# A nanobody against the helical face of ClpS

A tyrosine stands out on a helix of the target, the Clp protease adaptor ClpS from a Lentimicrobiaceae bacterium, beside a short loop and a strand. The nanobody meets this site mainly through its CDR3 loop, with help from CDR1. All structures and binding effects here are computed, and only experiments could confirm them.

Target sequence: MGTKEKTSVTPEVVEKEADLKNLILYNDDYNTFDFIIDSLVEVCGHDHNQAENCAIIAHHKGKCHIKKGNMDVIRPIYVEMTNRQITVEIV

Starting nanobody: QVQLVESGGGLVQAGGSLRLSCAASGRTSIIKAMGWFRQAPGKEREFVAAIKWSDGSTYYADSVKGRFTISRDNAKNTVYLQMNSLKPEDTAVYYCAALLNPRFSRSEYNYAYWGQGTQVTVSS

In silico complex, binder last:
């Protein structure tokens, strides 16, 4: 990390782009749109419009990026989405 | 939701064999694949082998191909890793992991549940 002056309550160490992970939603043929949308809101923290847009994109394009963050943020979300049998991947 | 317990680790001479077991319990119906990773001291955790539930397809790291065999008990939620022709380089903690994602992956990040690990030590 390049040294940065900080005045916020956050730690001085700034998360690097290379340490961030991406959570990708993939289309599936067995979950309903409503279930996917509700899960994106409940688990990933989307608002309803964001969730609906992601579900539509995954349906039409096969996949949609749904969250970016460090592994501490992404992994609990990944685990819960896969527990719900929603197809997601960490990249 | 899913618990994994490894067993079968131990100390073995180079050239020897060991068989690891991993028993899954809890909500095992959502498991799509199970596999083994290993971590030697000071190294990154690495993929060893996996088996898919859907068709029984097996996958191996190049370093273990031909020496290790992964299998599953059709009647139980248990996978096995038969490790033959062991080398000192195989010394590591071996972890069982469960993939719930129908998209197969060798990346540790995509395995949702993990066991506590079992030590394998291969002496020269």

Residues are numbered sequentially along each chain, without an antibody numbering scheme. Mutations are always in the nanobody, and each variant is built from and compared with the working design, the best so far.

## The helix around target Tyr78 and the Gln85 loop

Problem: What happens when Ser29 to Asp in CDR1 is combined with Leu100 to Asn and Asn110 to Gln in CDR3?

Solution: The variant ranks higher and becomes the working design. Leu100 only rests against target Thr82 and Asn83, whereas Asn100 hydrogen-bonds to these polar residues. The longer Gln110 keeps the bonds to target Tyr78 and the Ile90 backbone, while its packing shifts from Tyr78 to Ile90. Residue 29 has no lasting contact either way. No single mutation can be credited.

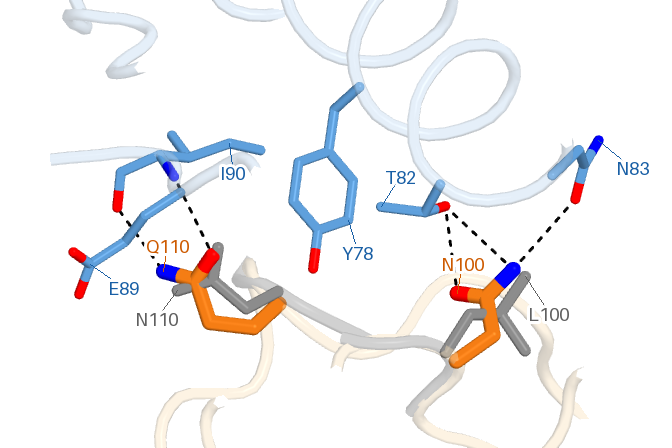
Asn110 to Gln and Leu100 to Asn near target Tyr78, Thr82, Asn83 and Ile90, with old side chains gray, new ones orange and target residues blue. Dashes in these pictures mark polar contacts in a single prediction; only those that persist from model to model count as bonds in the text.

Problem: How does Lys32 to Asn in CDR1 fare?

Solution: It is predicted to stabilize the complex and is carried forward. Lysine only grazes target Gln85, while asparagine hydrogen-bonds to it. The nanobody's Asn100 backbone and Pro102 also engage Gln85, although Arg27 and Ile30 give up contacts. A short amide probably suits this loop better than a long, charged chain.

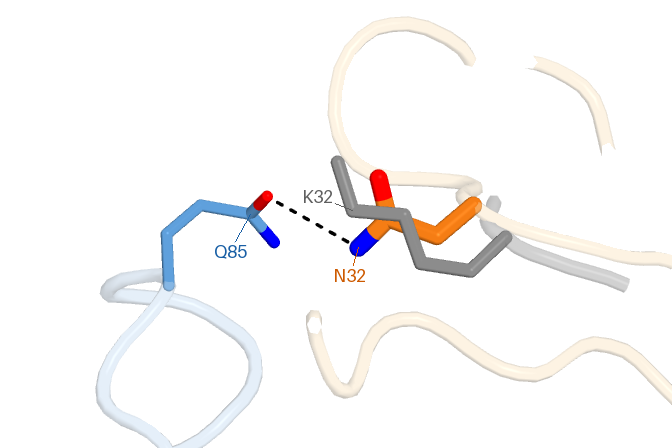
Lys32 to Asn beside target Gln85.

## CDR3 along the helix and strands

Problem: What comes of pairing Asn101 to Ser with Tyr109 to Glu?

Solution: The pair ranks lower and is dropped. Asn101 hydrogen-bonds to target Tyr78 and the Val88 backbone and leans on Thr82, but the shorter serine hardly reaches the target. Glu109 trades packing on target Lys21 for a salt bridge. The lost asparagine bonds are a plausible cause, though this variant cannot separate the mutations.

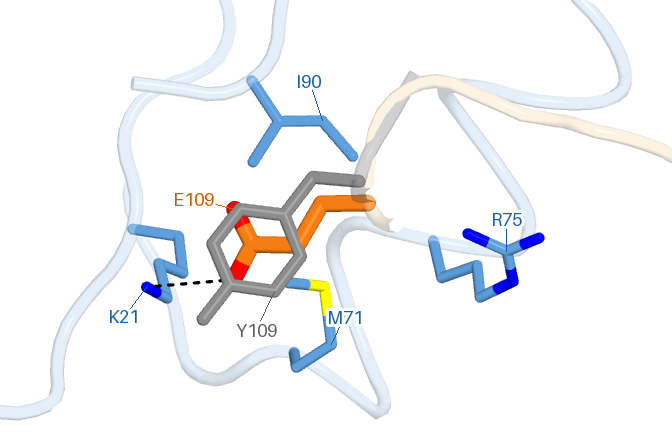
Tyr109 to Glu among target Lys21, Met71, Arg75 and Ile90.

Problem: What is the effect of Asn101 to His together with Arg103 to Val?

Solution: They are predicted to be very damaging and are discarded. The nanobody cannot be placed reliably, so the new contacts are unknown. Histidine replaces the amide that bonds to target Tyr78 and Val88, and valine cannot reproduce arginine's salt bridge with target Glu89 or hydrogen bond to Tyr26. Either could be responsible.

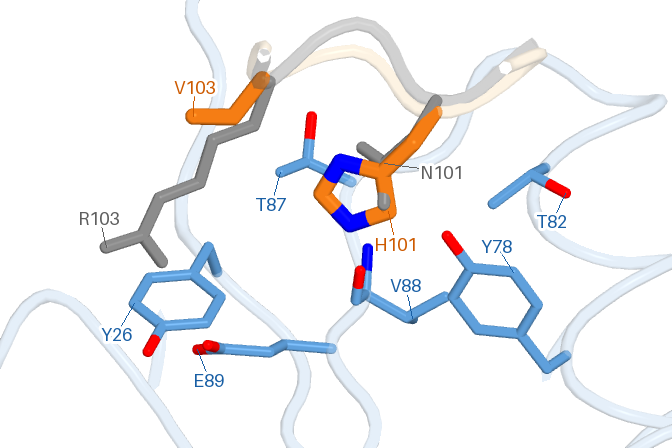
Asn101 to His and Arg103 to Val, laid onto the earlier design's pose near target Tyr26, Tyr78, Val88 and Glu89.

Problem: How does Tyr109 to Phe compare?

Solution: The mutation is predicted to be tolerated, without a gain, so tyrosine stays. Phenylalanine still lies against target Lys21 and Met71 and adds Ile90, while the bond from its backbone to Arg75 disappears. The tyrosine hydroxyl seems to contribute little.

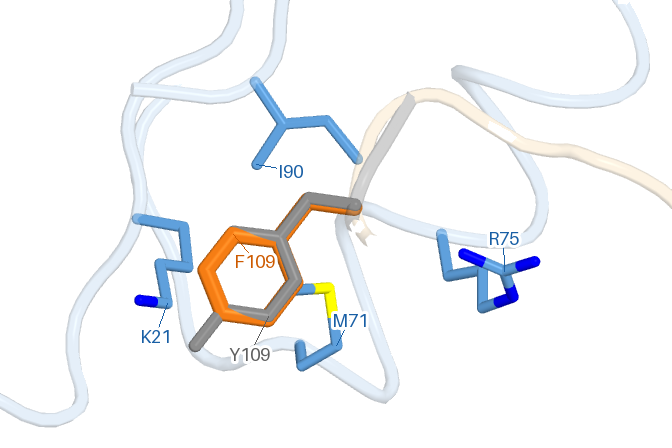
Tyr109 to Phe beside target Lys21, Met71, Arg75 and Ile90.

Problem: What does returning Asn100 to Leu do?

Solution: It ranks about level, and the working design keeps asparagine. Leucine retains the packing on target Thr82 but loses the hydrogen bonds to Thr82, Asn83 and Gln85. New packing by the nanobody's Gln1, Ile30 and Pro102 may compensate. Extra hydrogen bonds need not bring an advantage, since polar groups must shed water to form them.

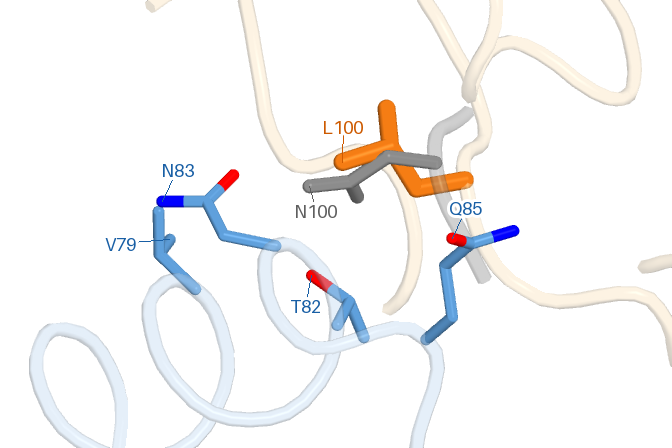
Asn100 to Leu near target Val79, Thr82, Asn83 and Gln85.

Problem: How do Ile30 to Asn, Arg103 to Ile and Tyr113 to Leu perform together?

Solution: This variant ranks far lower and is set aside. Ile103 touches target Tyr26, Thr87 and Glu89 but offers the acid no counter-charge. Leu113 loses tyrosine's hydrogen bond to target Asn83, and Asn30 merely rests on Gln85, where the Ile30 backbone makes a hydrogen bond. The cost may be spread across these polar losses.

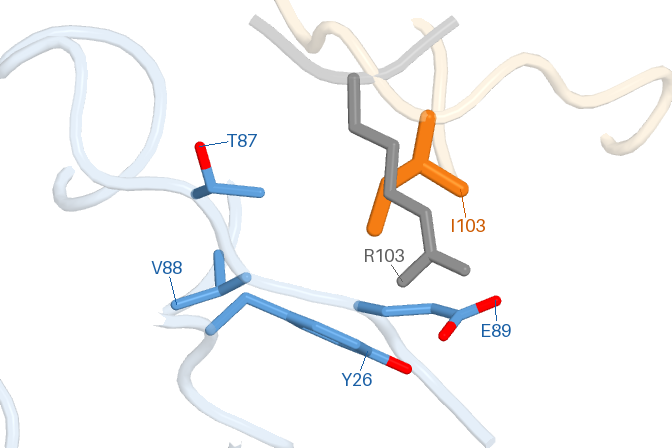
Arg103 to Ile beside target Tyr26, Thr87, Val88 and Glu89.

Problem: What follows from Leu99 to Phe, near the start of CDR3?

Solution: It is predicted to destabilize the complex greatly, so leucine remains. Both side chains only brush target Tyr78, and the contacts do not explain the result. The larger ring might disturb the shape of CDR3.

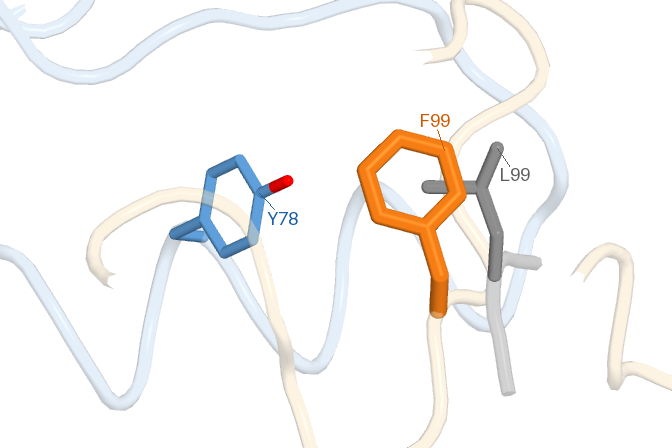
Leu99 to Phe near target Tyr78.

## The Gln85 loop and the Met71 patch

Problem: What happens with Asn32 to Lys plus Asn100 to Val?

Solution: The combination is predicted to be very harmful and is not kept. Lys32 gives up the hydrogen bond to target Gln85, and Val100 keeps only the packing on Thr82. Lysine has already ranked below asparagine at 32, so it probably bears some of the cost. Leucine's tolerance at 100 need not extend to valine, which branches closer to the backbone.

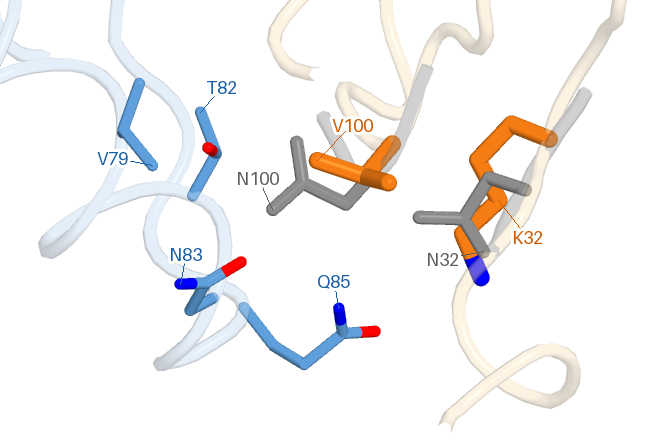
Asn100 to Val and Asn32 to Lys near target Thr82, Asn83 and Gln85.

Problem: What does Tyr109 to Glu do alone?

Solution: It is predicted to be harmless but no improvement, leaving the working design unchanged. Glutamate forms a salt bridge with target Lys21 and preserves the contacts with Met71 and Arg75. Such a bridge may gain little over contact with water. This points to Asn101 to Ser as the likely liability in the earlier pair.

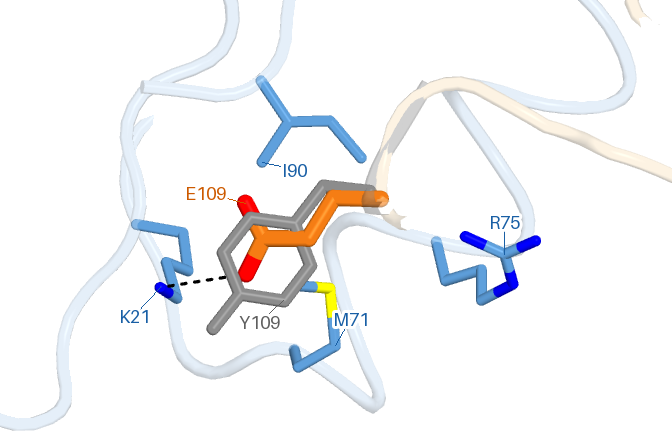
Tyr109 to Glu with target Lys21, Met71, Arg75 and Ile90.

Problem: How does CDR3 respond to Ser105 to Thr with Tyr109 to Leu?

Solution: The pair is predicted to be advantageous, and both enter the working design. Leu109 leaves target Lys21 and settles against Met71 and Ile90, its backbone still bonded to Arg75. Residue 105 makes no steady contact before or after. Leucine may fit the nonpolar patch particularly well, but threonine could also help by shaping the loop.

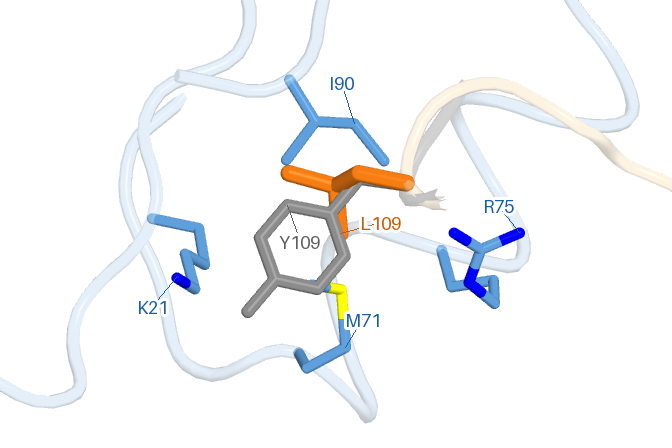
Tyr109 to Leu among target Lys21, Met71, Arg75 and Ile90.

## The strand edge at target Ile90

Problem: What is the outcome of Gln110 to Phe?

Solution: It ranks far lower and is rejected, with no trustworthy binding arrangement predicted. Gln110 hydrogen-bonds to the backbone of target Ile90 and lies against Glu89, while its own backbone bonds to Tyr78. A phenyl ring cannot replace the amide's bond and may also crowd the site.

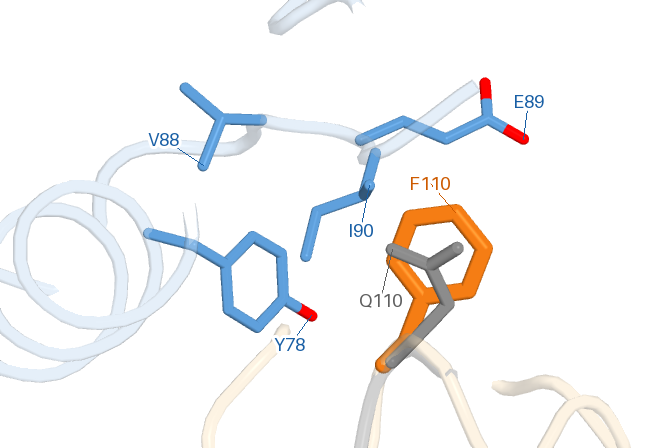
Gln110 to Phe, laid onto the earlier design's pose beside target Tyr78, Glu89 and Ile90.

Problem: And Gln110 to Ile?

Solution: This too is predicted to be severely damaging, so glutamine stays. Again the nanobody's position is uncertain. Isoleucine is smaller than phenylalanine but equally unable to hydrogen-bond to the target's Ile90 backbone, suggesting that the missing polar group matters more than ring bulk.

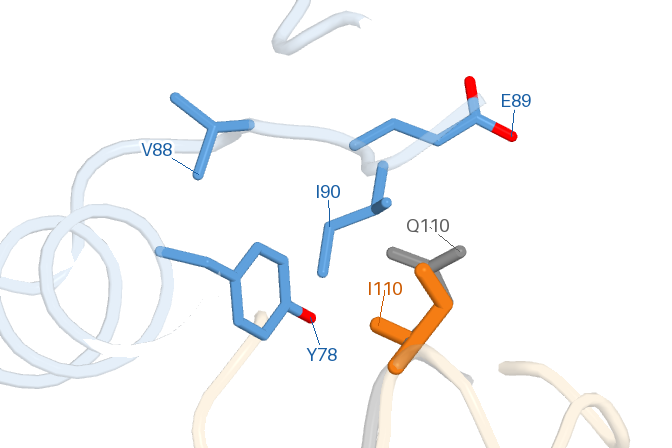
Gln110 to Ile, laid onto the earlier design's pose near target Tyr78, Val88 and Ile90.

## CDR1 and CDR3 across the site

Problem: What results from Asn32 to Gln alongside Ala112 to Val?

Solution: The variant ranks much lower and is dropped. Gln32 still hydrogen-bonds to target Gln85. Val112 touches target Tyr78 as well as alanine's partner Val79, while the neighboring Tyr111 loses its backbone bond to target Arg75. Valine may push CDR3 off the helix, although the longer residue 32 could also contribute.

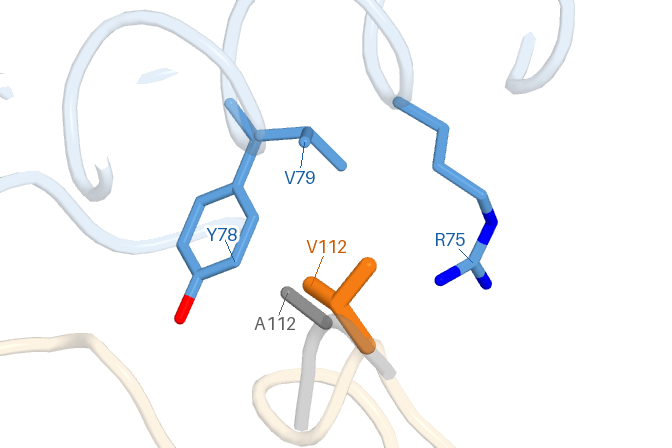
Ala112 to Val against target Arg75, Tyr78 and Val79.

Problem: How do Asn32 to Ser, Arg103 to His and Tyr111 to Phe fare?

Solution: Together they are predicted to destabilize the complex sharply, and none is kept. Ser32 no longer holds target Gln85, and His103, shorter than arginine and mostly neutral, loses Tyr26 and Glu89. Phe111 preserves the backbone bond to target Arg75, making the other two mutations the likelier causes.

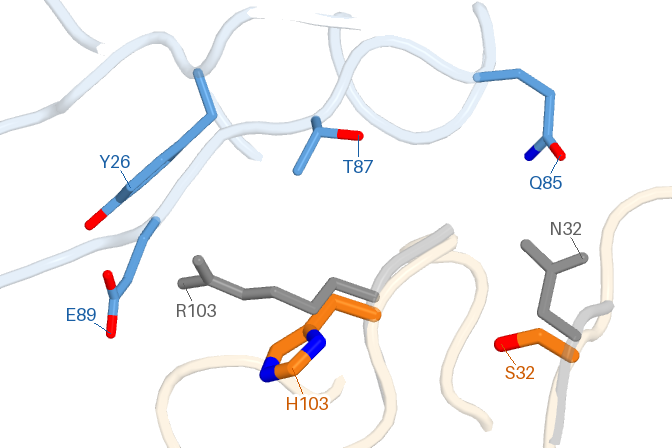
Arg103 to His and Asn32 to Ser near target Tyr26, Gln85, Thr87 and Glu89.

Problem: What if Asn32 to Lys, Leu109 to Tyr and Gln110 to Asn restore the starting residues?

Solution: The variant ranks far lower, and the working design stands. Tyr109 and Asn110 keep their predecessors' contacts and add packing on target Lys21 and Tyr78, respectively. Lys32, however, lets go of target Gln85, as do the backbones of the nanobody's Ile30 and Asn100. That loss plausibly matters, though each reversal undoes all or part of an earlier improving variant.

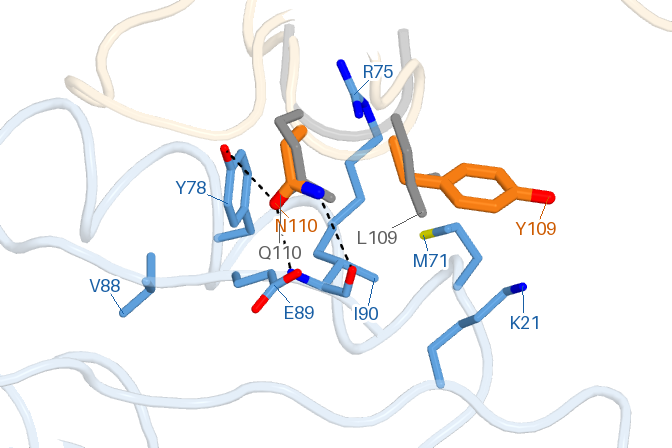
Gln110 to Asn and Leu109 to Tyr near target Lys21, Met71, Tyr78 and Ile90.

Problem: What do Asn32 to Tyr and Arg103 to Thr do together?

Solution: They are predicted to be highly harmful and are discarded. No dependable placement emerges from which to read contacts. A bulky ring replaces the amide that bonds to target Gln85, and threonine cannot form a salt bridge with Glu89. Their separate effects are unknown.

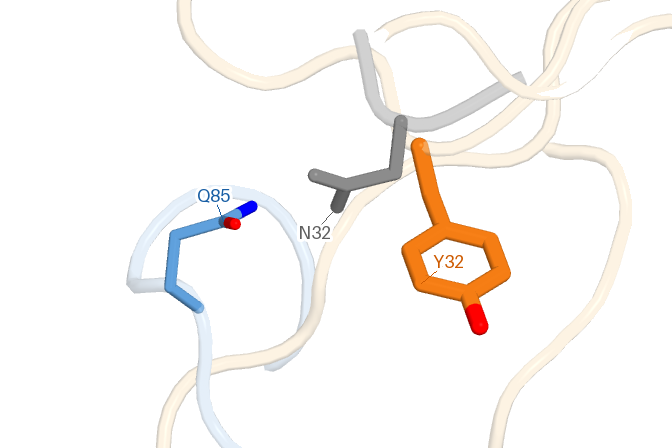
Asn32 to Tyr, laid onto the earlier design's pose beside target Gln85.

## What the target asks of a binder

The best design carries Ser29 to Asp, Lys32 to Asn, Leu100 to Asn, Ser105 to Thr, Tyr109 to Leu and Asn110 to Gln. It ranks far higher than the start, and its interface is predicted with confidence.

Final nanobody: QVQLVESGGGLVQAGGSLRLSCAASGRTDIINAMGWFRQAPGKEREFVAAIKWSDGSTYYADSVKGRFTISRDNAKNTVYLQMNSLKPEDTAVYYCAALNNPRFTRSELQYAYWGQGTQVTVSS

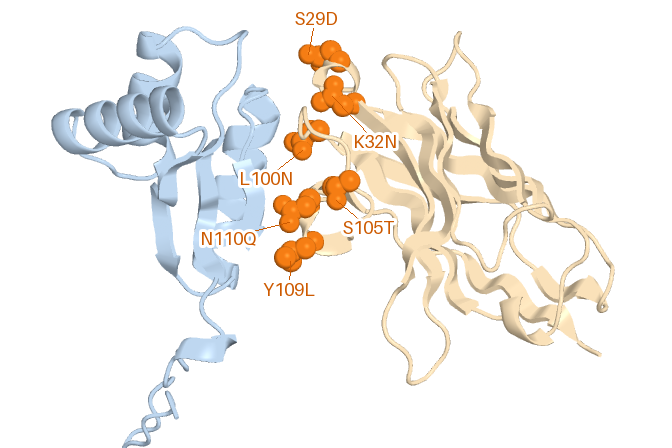
The whole final complex, with the target pale blue, the nanobody pale orange and side chains that differ from the start as orange spheres.

The predictions favor amides at the polar parts of the site: Asn32 for target Gln85, Asn101 for Tyr78 and the Val88 backbone, and Gln110 for the Ile90 backbone. They also favor keeping Arg103 opposite target Glu89. Every variant replacing it ranks far lower, though always with other mutations present.

Position 100, against target Thr82, accepts asparagine or leucine. Position 109 tolerates aromatic or acidic side chains, with leucine on target Met71 and Ile90 ranking best when accompanied by Thr105.

The predictions argue against hydrophobic residues at 110, phenylalanine at 99 and lysine at 32. Less certainly, they favor keeping residue 112 small, so that the CDR3 backbone can stay bonded to target Arg75.